# Tuning a minibinder against a RimI-like acetylase

The target is the ribosomal protein S18 acetylase RimI-like enzyme from Spelaeicoccus albus.

Target sequence: MNGLRDIGQVRKQSAVFNIRGASRSDLTGLLEVQRQAGRSTSSRFCDAISQSISDPSLRFVVAKSDDVLVGWAKTKHFEDPDKAAPAGHYLMGVTVAPNFRRMGVASALVKTRLDWIRQRDNLAYYFTNVSNEASIALHRNPDFYEFARGPQFRSIPFDGEHGILSCANLR

Starting binder, 77 residues: MLEDMSYEELIEYFKELFPAFAEAAEAAYRARLAGSIEEAKEILDRAYDAYNQGVEYDPDDPDERDFYQIIRLLRAS

Co-folded model of the target and the binder:
Amino acid sequence: MNGLRDIGQVRKQSAVFNIRGASRSDLTGLLEVQRQAGRSTSSRFCDAISQSISDPSLRFVVAKSDDVLVGWAKTKHFEDPDKAAPAGHYLMGVTVAPNFRRMGVASALVKTRLDWIRQRDNLAYYFTNVSNEASIALHRNPDFYEFARGPQFRSIPFDGEHGILSCANLR
Amino acid sequence: MLEDMSYEELIEYFKELFPAFAEAAEAAYRARLAGSIEEAKEILDRAYDAYNQGVEYDPDDPDERDFYQIIRLLRAS
């Protein structure tokens, strides 16, 4: 039985879920998670996600509670730097169904992807908005540190605020 | 070519790509037509905040890139 942890945040019981590699049979569940989270469900998303599922250069995983997909995440490898954003492996794309948030799903998705990157690289990156406290908290406990700040990373703008690009030393 | 689209065209495209925000997009458009520019921006800010409940950006998703660009263009108008 999993206990509750109080670290100064709203307490929730941990959900029971399993993480595995994504497959094409997961597309309907992925679209449902997107819909619940208010994210894209277009044909362009379907095409991009289908290519990512097939791409051996990245890790694409899903989280399922019983027979219901409740979250997904992937990595991205950039061969070239882009301004202040280094080449390397990035955590890019995580979505958790709203009813399963703050139950350890996102943290498990971070850990699973970092374990995969660790086999291939010494560093992992991600970026977010300086005001996104949930993202910053999520990545504190694989000890990401601030690598750079800027108005844009990898074509994502941070109008009126700065983005933070963070790095984790994996060994 | 998002930069070439009118406010109304951006609203309609936004609703098409993100049905969960269709009511917010309509409310922002109605507020703008009524001259309530700050109300329109506040509605768009709430949509932006709700969307950012995801904790990592994915520039490989063209719809995610379009989300941020559409919000930026609507706010600048």
């Amino acid at each position: 039985m999993n206990g509750l942890r109080d670290i100064g945040q709203v307490r929730k019981q941990s959900a029971v879920f399993n993480i595995r590699g994504a497959s094409r049979s997961d597309l309907t569940g992925l679209l449902e998670v997107q819909r619940q989270a208010g994210r894209s469900t277009s044909s362009r998303f379907c095409d991009a996600i289908s290519q990512s599922i097939s791409d051996p250069s990245l890790r694409f995983v899903v989280a399922k509670s019983d027979d219901v997909l409740v979250g997904w995440a992937k990595t991205k490898h950039f061969e070239d730097p882009d301004k202040a954003a280094p080449a390397g492996h990035y955590l890019m794309g995580v979505t958790v169904a709203p009813n399963f948030r703050r139950m350890g799903v996102a943290s498990a998705l971070v850990k699973t992807r970092l374990d995969w990157i660790r086999q291939r690289d010494n560093l992992a990156y991600y970026f977010t908005n300086v005001s996104n406290e949930a993202s910053i908290a999520l990545h504190r406990n694989p000890d990401f540190y601030e690598f750079a700040r800027g108005p844009q990373f990898r074509s994502i703008p941070f109008d009126g605020e700065h983005g933070i690009l963070s790095c984790a030393n994996l060994r | 070519m998002l930069e070439d689209m009118s406010y109304e065209e951006l609203i309609e495209y936004f609703k098409e790509l993100f049905p969960a925000f269709a009511e917010a997009a309509e409310a922002a458009y109605r507020a703008r037509l009524a001259g309530s520019i700050e109300e329109a921006k506040e509605i768009l800010d709430r949509a932006y905040d709700a969307y950012n409940q995801g904790v990592e950006y994915d520039p490989d998703d063209p719809d995610e890139r379009d989300f941020y660009q559409i919000i930026r263009l609507l706010r600048a108008s």

Every structure and outcome here is a computed prediction, and no affinity has been measured.

## Trial 1: R65I and D66W

Does this variant gain or lose predicted affinity relative to the incumbent, the best design so far?

Result: It is predicted to lose a great deal. Binder I65 packs against target I156, but W66 gives up the aspartate's salt bridge to target R44 and hardly reaches that residue. The lost charge pair plausibly outweighs the new packing. The starting design stays, as the incumbent does unless a variant improves on it.

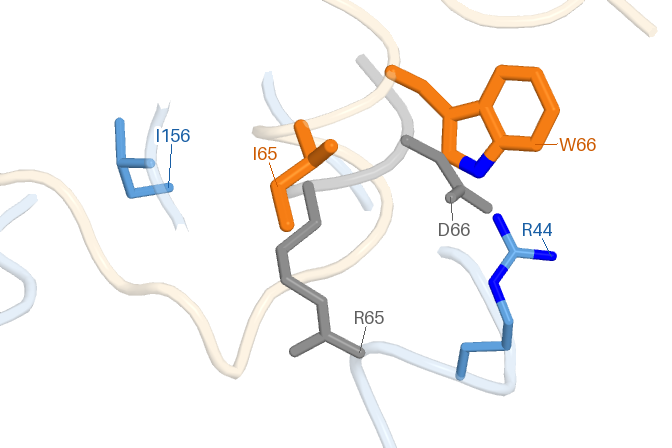
R65I and D66W beside target R44 and I156, with old side chains gray, new ones orange and target residues blue. In every panel, a dashed line is a polar contact in that particular model; some don't hold up in repeat predictions, and the text doesn't count them.

## Trial 2: Y57A and E64R

Do these substitutions hurt predicted binding?

Result: Yes, the model says they hurt. Binder Y57 lies against target F127, T128, I156 and F158; of these, alanine keeps only F127, adding a backbone hydrogen bond. R64 trades a salt bridge with target R39 for packing on I156. Either loss could be responsible.

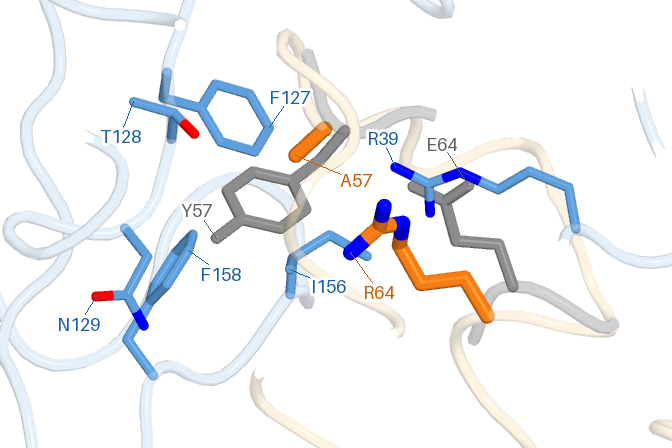
Y57A and E64R with target R39, F127, T128, I156 and F158.

## Trial 3: D63E and E64R

Is this variant predicted to be a stronger binder?

Result: No, it is predicted to be far weaker. In the incumbent, binder D63 hydrogen-bonds to target S40 and S42 and pairs with R44, while E64 pairs with R39. A longer acid and a reversed charge could disrupt this network, but the variant's placement is too uncertain to tell.

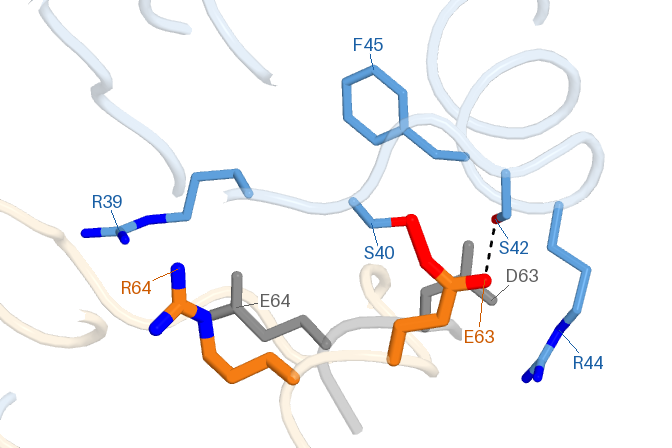
D63E and E64R with target R39, S40, S42 and R44.

## Trial 4: D61F and E64Y

Does predicted affinity rise or fall with this pair?

Result: Neither, the prediction is about level. Binder D61 only grazes target F45, whereas phenylalanine packs against F45, A48, I49, W72 and K74. Y64 leaves target R39 for I156 and P157. The binder shifts, and its E56 loses hydrogen bonds to the backbone of target M92 and G93. Gains and losses seem to cancel, so the incumbent stays.

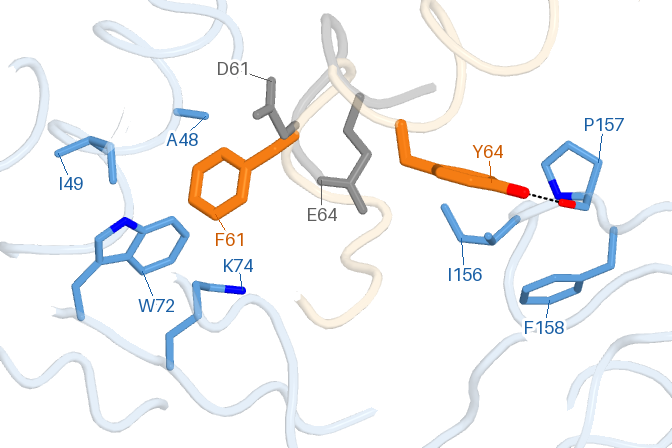
D61F and E64Y with target A48, I49, W72, K74, I156 and P157.

## Trial 5: G54D and D58N

Does modelled binding suffer from these substitutions?

Result: No, it is predicted to be essentially unchanged. Binder D54 adds a salt bridge to target R101. N58 reduces the salt bridge with target K74 to a hydrogen bond, while binder D60 picks up the charge pairing, perhaps compensating. Neither substitution is kept.

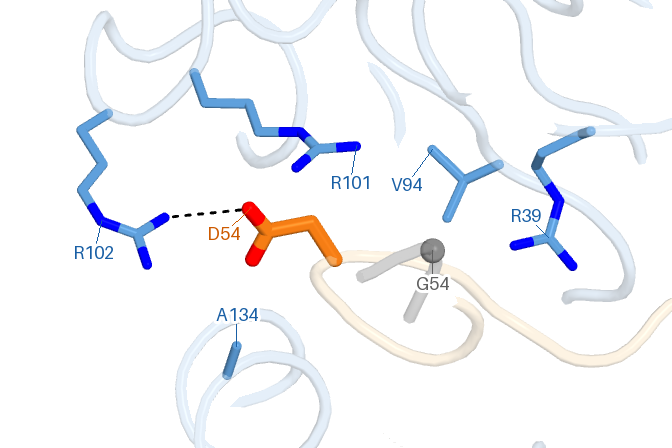
G54D with target V94 and R101.

## Trial 6: E16K and V55S

Should we expect this variant to bind more strongly?

Result: Yes, it is predicted to be stronger. Binder S55 keeps its backbone hydrogen bond to target S135 and adds a hydrogen bond to N132, which the backbone of binder G54 now also engages. A small hydroxyl seems to suit this polar patch. Position 16 makes no lasting contact either way, though its charge reversal could contribute. This variant becomes the incumbent.

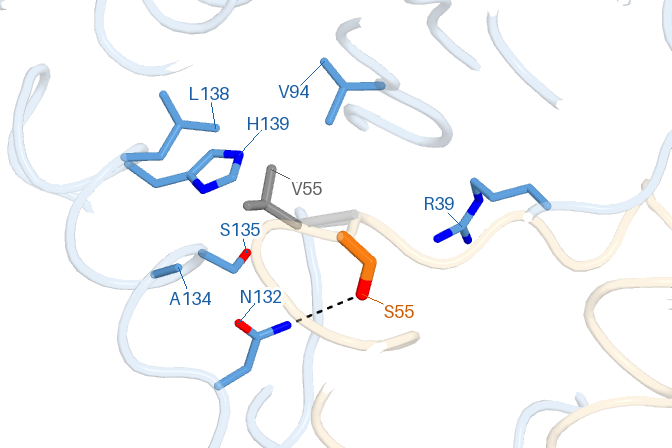
V55S with target N132 and S135.

## Trial 7: Y48Q and P59K

Does this variant gain or lose computed affinity?

Result: It is predicted to lose heavily. Binder Y48 packs against and hydrogen-bonds to target N129, while glutamine merely brushes S131. K59 keeps proline's contacts with target M92, R154 and I156 and adds F78, but binder S55 loses its bond to target S135. Removing proline may also loosen the binding loop.

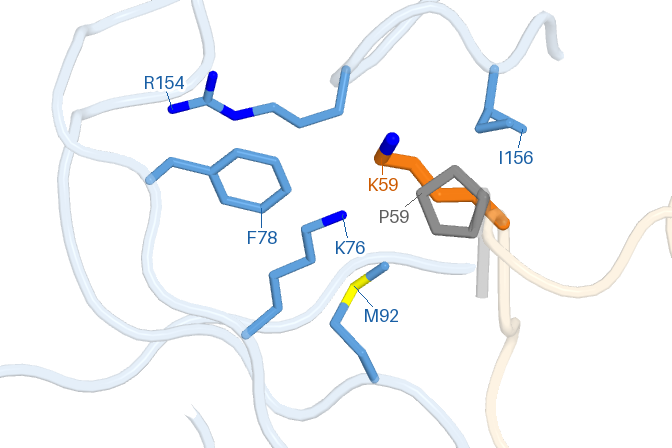
P59K with target F78, M92, R154 and I156.

## Trial 8: D58P and D61F

Is this pair expected to hurt binding?

Result: Yes, the predicted damage is large, and no reliable binding arrangement emerges. Proline cannot make binder D58's salt bridge to target K74, and it restricts the backbone. Since D61F is tolerated in trial 4, suspicion falls on D58P, though the accompanying substitutions differ.

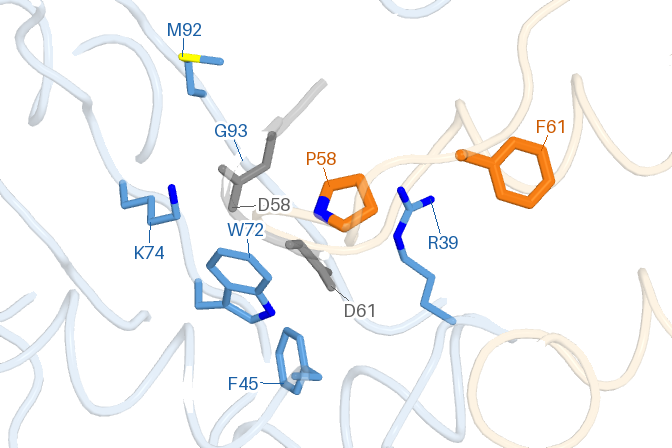
D58P and D61F laid onto the earlier design's pose, with target F45, W72, K74 and M92.

## Trial 9: N52S and R75K

Does the model make this variant a stronger binder?

Result: Yes, stronger by prediction. Binder S52 retains the backbone hydrogen bond to target N132, and K75 retains the salt bridge to target D159. Elsewhere, binder D58 gains packing on target M92, and binder Y68 on target P157. The substituted residues' own contacts do not explain the gain. Both substitutions join the incumbent.

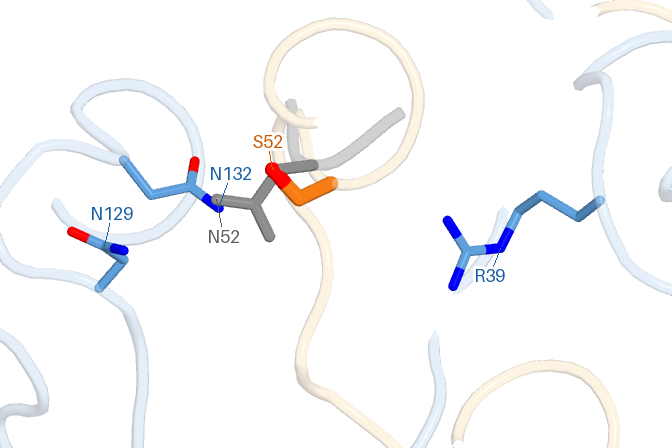
N52S with target R39, N129 and N132.

## Trial 10: E56D and R72F

Is predicted affinity gained or lost here?

Result: The prediction is a loss. Binder E56 reaches among target L91, M92, G93, V94 and H139, hydrogen-bonding to H139 and the M92 and G93 backbone while pairing with R113. The shorter aspartate keeps the salt bridge but loses those hydrogen bonds. F72 packs on target P157 as arginine does, so the lost reach is the likelier cause.

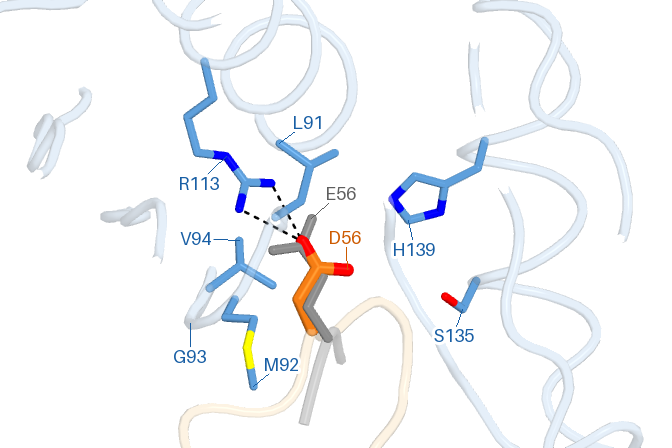
E56D with target L91, M92, G93, V94, R113 and H139.

## Trial 11: Y51A and S52T

Do these substitutions harm computed binding?

Result: Yes, they are predicted to harm it. Binder Y51 packs on target R39 and hydrogen-bonds to it through the backbone, whereas alanine scarcely touches it. Binder E64 also loses its R39 salt bridge, suggesting that the ring helps position the arginine. T52 preserves the backbone bond to target N132.

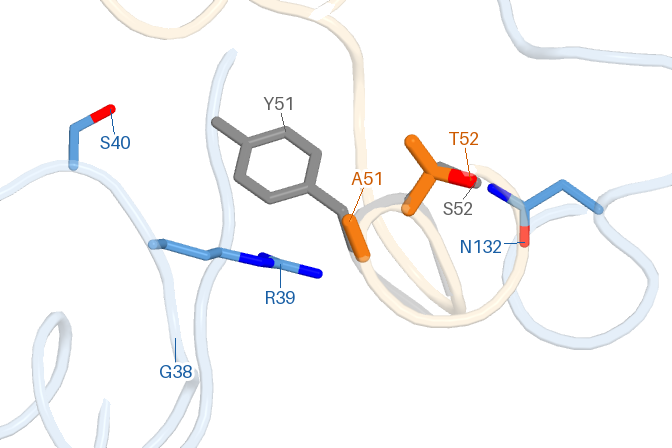
Y51A and S52T with target R39 and N132.

## Trial 12: E64S and D66N

Is stronger binding predicted for this variant?

Result: No, much weaker binding is predicted. Binder E64 and D66 form salt bridges with target R39 and R44 respectively, and neither neutral replacement holds a contact. Polarity alone appears insufficient beside these arginines, although the two losses cannot be separated.

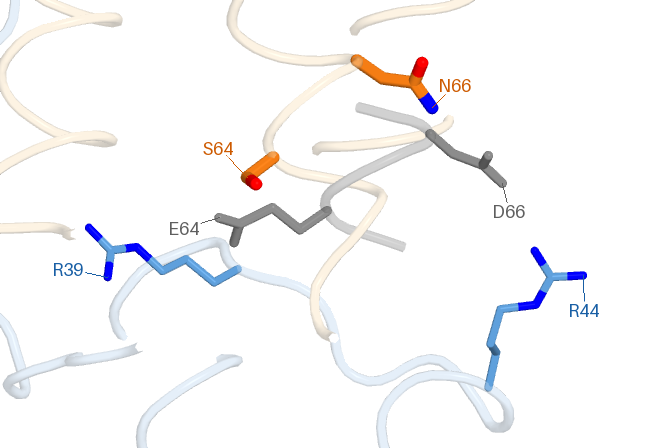
E64S and D66N with target R39 and R44.

## Trial 13: E56R and D66E

Does this pair raise or lower modelled affinity?

Result: It lowers predicted affinity sharply. Binder E66 preserves the salt bridge to target R44. R56 packs on target Y126 and H139 but loses glutamate's hydrogen bonds and its salt bridge to R113. A positive charge in a site suited to an acid is the likely problem.

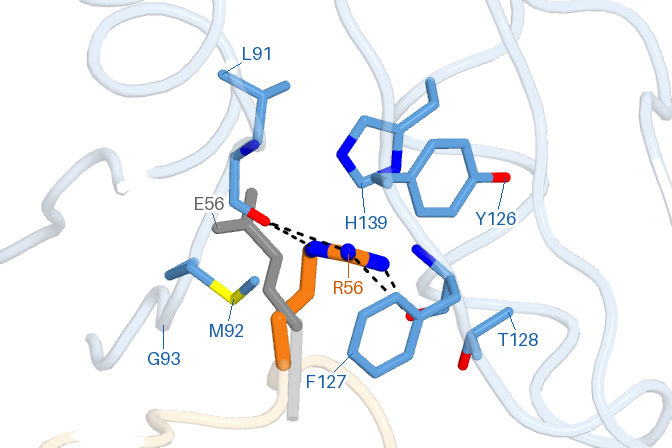
E56R with target M92, G93, Y126 and H139.

## Trial 14: L17D and E64Q

Are these substitutions predicted to hurt binding?

Result: Yes, modelled binding weakens. Binder Q64 is about glutamate's size but uncharged, and it loses the salt bridge to target R39. D17 gives up leucine's faint contact with target R44, and nearby binder Y13 loses its hydrogen bond to that arginine. Both substitutions may contribute.

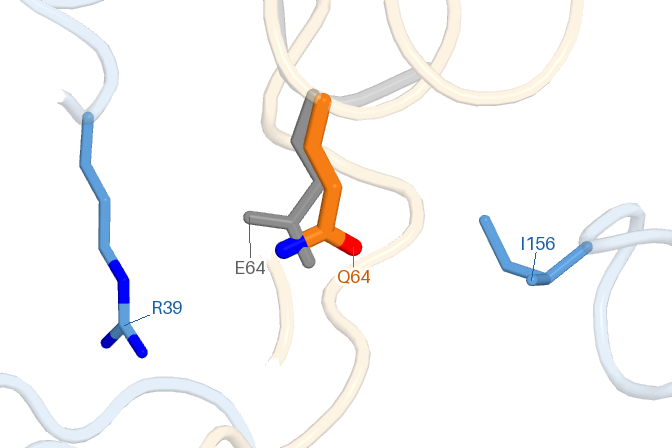
E64Q with target R39 and I156.

## Trial 15: Y48W and S55R

Is this variant a stronger binder in the model?

Result: No, it is predicted to be weaker. Binder W48 exchanges a hydrogen bond to target N129 for packing on F158. R55 gains a hydrogen bond to target T95 but brings positive charge close to R39, and binder E64 loses its salt bridge there. Crowding and repulsion may outweigh the new contacts.

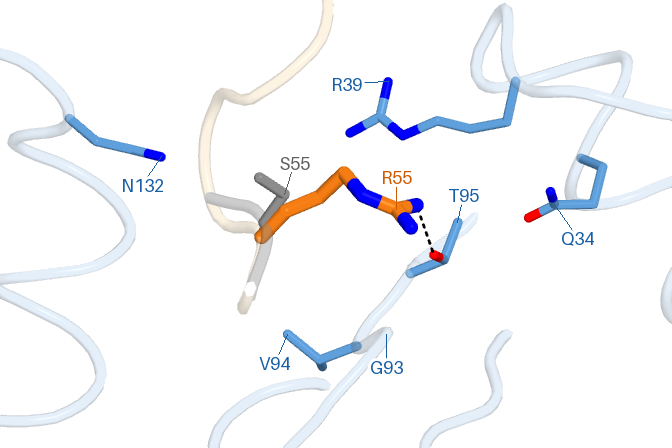
S55R with target R39, T95 and N132.

## Trial 16: E64W and R72I

Does this variant gain or lose affinity in the prediction?

Result: It is predicted to lose affinity. Binder W64 packs on target R39 in place of the salt bridge. I72 extends packing from target P157 to F158 and D159, while binder Y48 loses its hydrogen bond to target N129. Added packing apparently fails to replace these polar interactions.

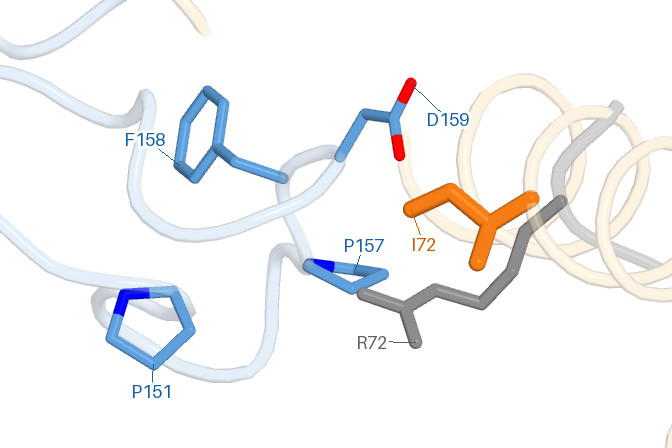
R72I with target P157, F158 and D159.

## Trial 17: F21N and Y57F

Does this pair hurt expected binding?

Result: Yes, it is predicted to hurt. Binder F57 retains the packing on target F127, T128, I156 and F158, but without the hydroxyl it loses a hydrogen bond to N132. N21 largely withdraws from target G38, and losing that ring could also affect the binder's own packing. Either substitution could explain the decline.

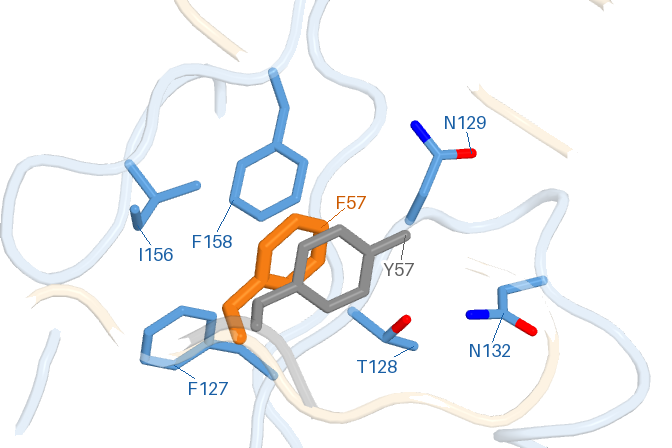
Y57F with target F127, T128, N132, I156 and F158.

## Trial 18: F21Y and R65M

Is this variant computed to bind more strongly?

Result: Yes, stronger binding is predicted. Binder M65 packs on target I156, where arginine has no stable contact. Y21 only skims target G38, while binder D61 gains packing on target F45 and binder D63 bonds to the target S42 backbone. Methionine plausibly helps, though isoleucine makes the same contact in trial 1, where it accompanies D66W and fares badly. Both substitutions are kept.

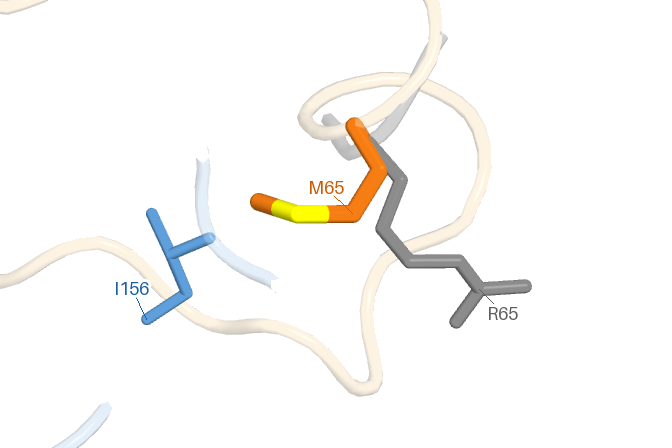
R65M with target I156.

## What this target wants from a binder

The best design carries E16K, F21Y, N52S, V55S, R65M and R75K, and is predicted to bind far better than the start.

Final binder: MLEDMSYEELIEYFKKLFPAYAEAAEAAYRARLAGSIEEAKEILDRAYDAYSQGSEYDPDDPDEMDFYQIIRLLKAS

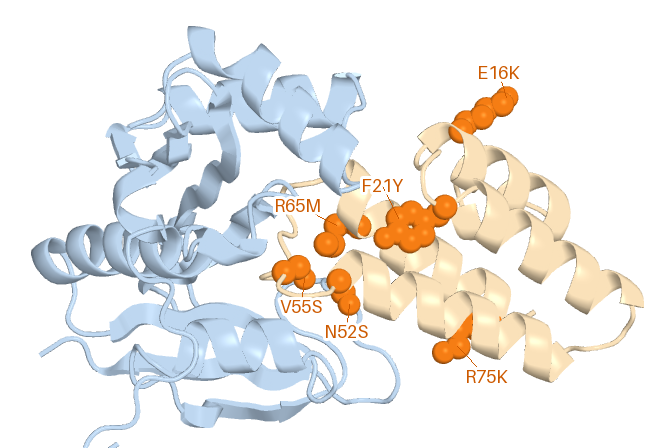
The final complex, with the target pale blue, the binder pale orange and side chains that differ from the start as orange spheres.

Because substitutions come in pairs, these preferences are inferences. The predictions favor a central binder loop with glutamate at 56, long enough to reach the target's M92 and G93 backbone and H139 while pairing with R113. They favor tyrosine at 57, its ring against target F127, I156 and F158 and its hydroxyl available to N132. The best design also keeps binder P59 against target M92, and D58 and D60 opposite target K74 and K76.

The predictions also favor acids facing the target's arginines: binder D63 and D66 at R44, and binder E64 at R39, which binder Y51 also packs against. Replacing E64 breaks even only as tyrosine alongside D61F, with a shifted pose.

Around the edges, the favored binder has serines at 52 and 55 near target N132 and S135, methionine at 65 against target I156, and lysine at 75 opposite target D159. It also retains tyrosine at 48.

The predictions argue against arginine at binder positions 55, 56 or 64, a shorter acid at 56, proline at 58, and stripping the rings from 51 or 57. Extra hydrophobic packing is not favored when it costs the charge pairs with target R39 and R44.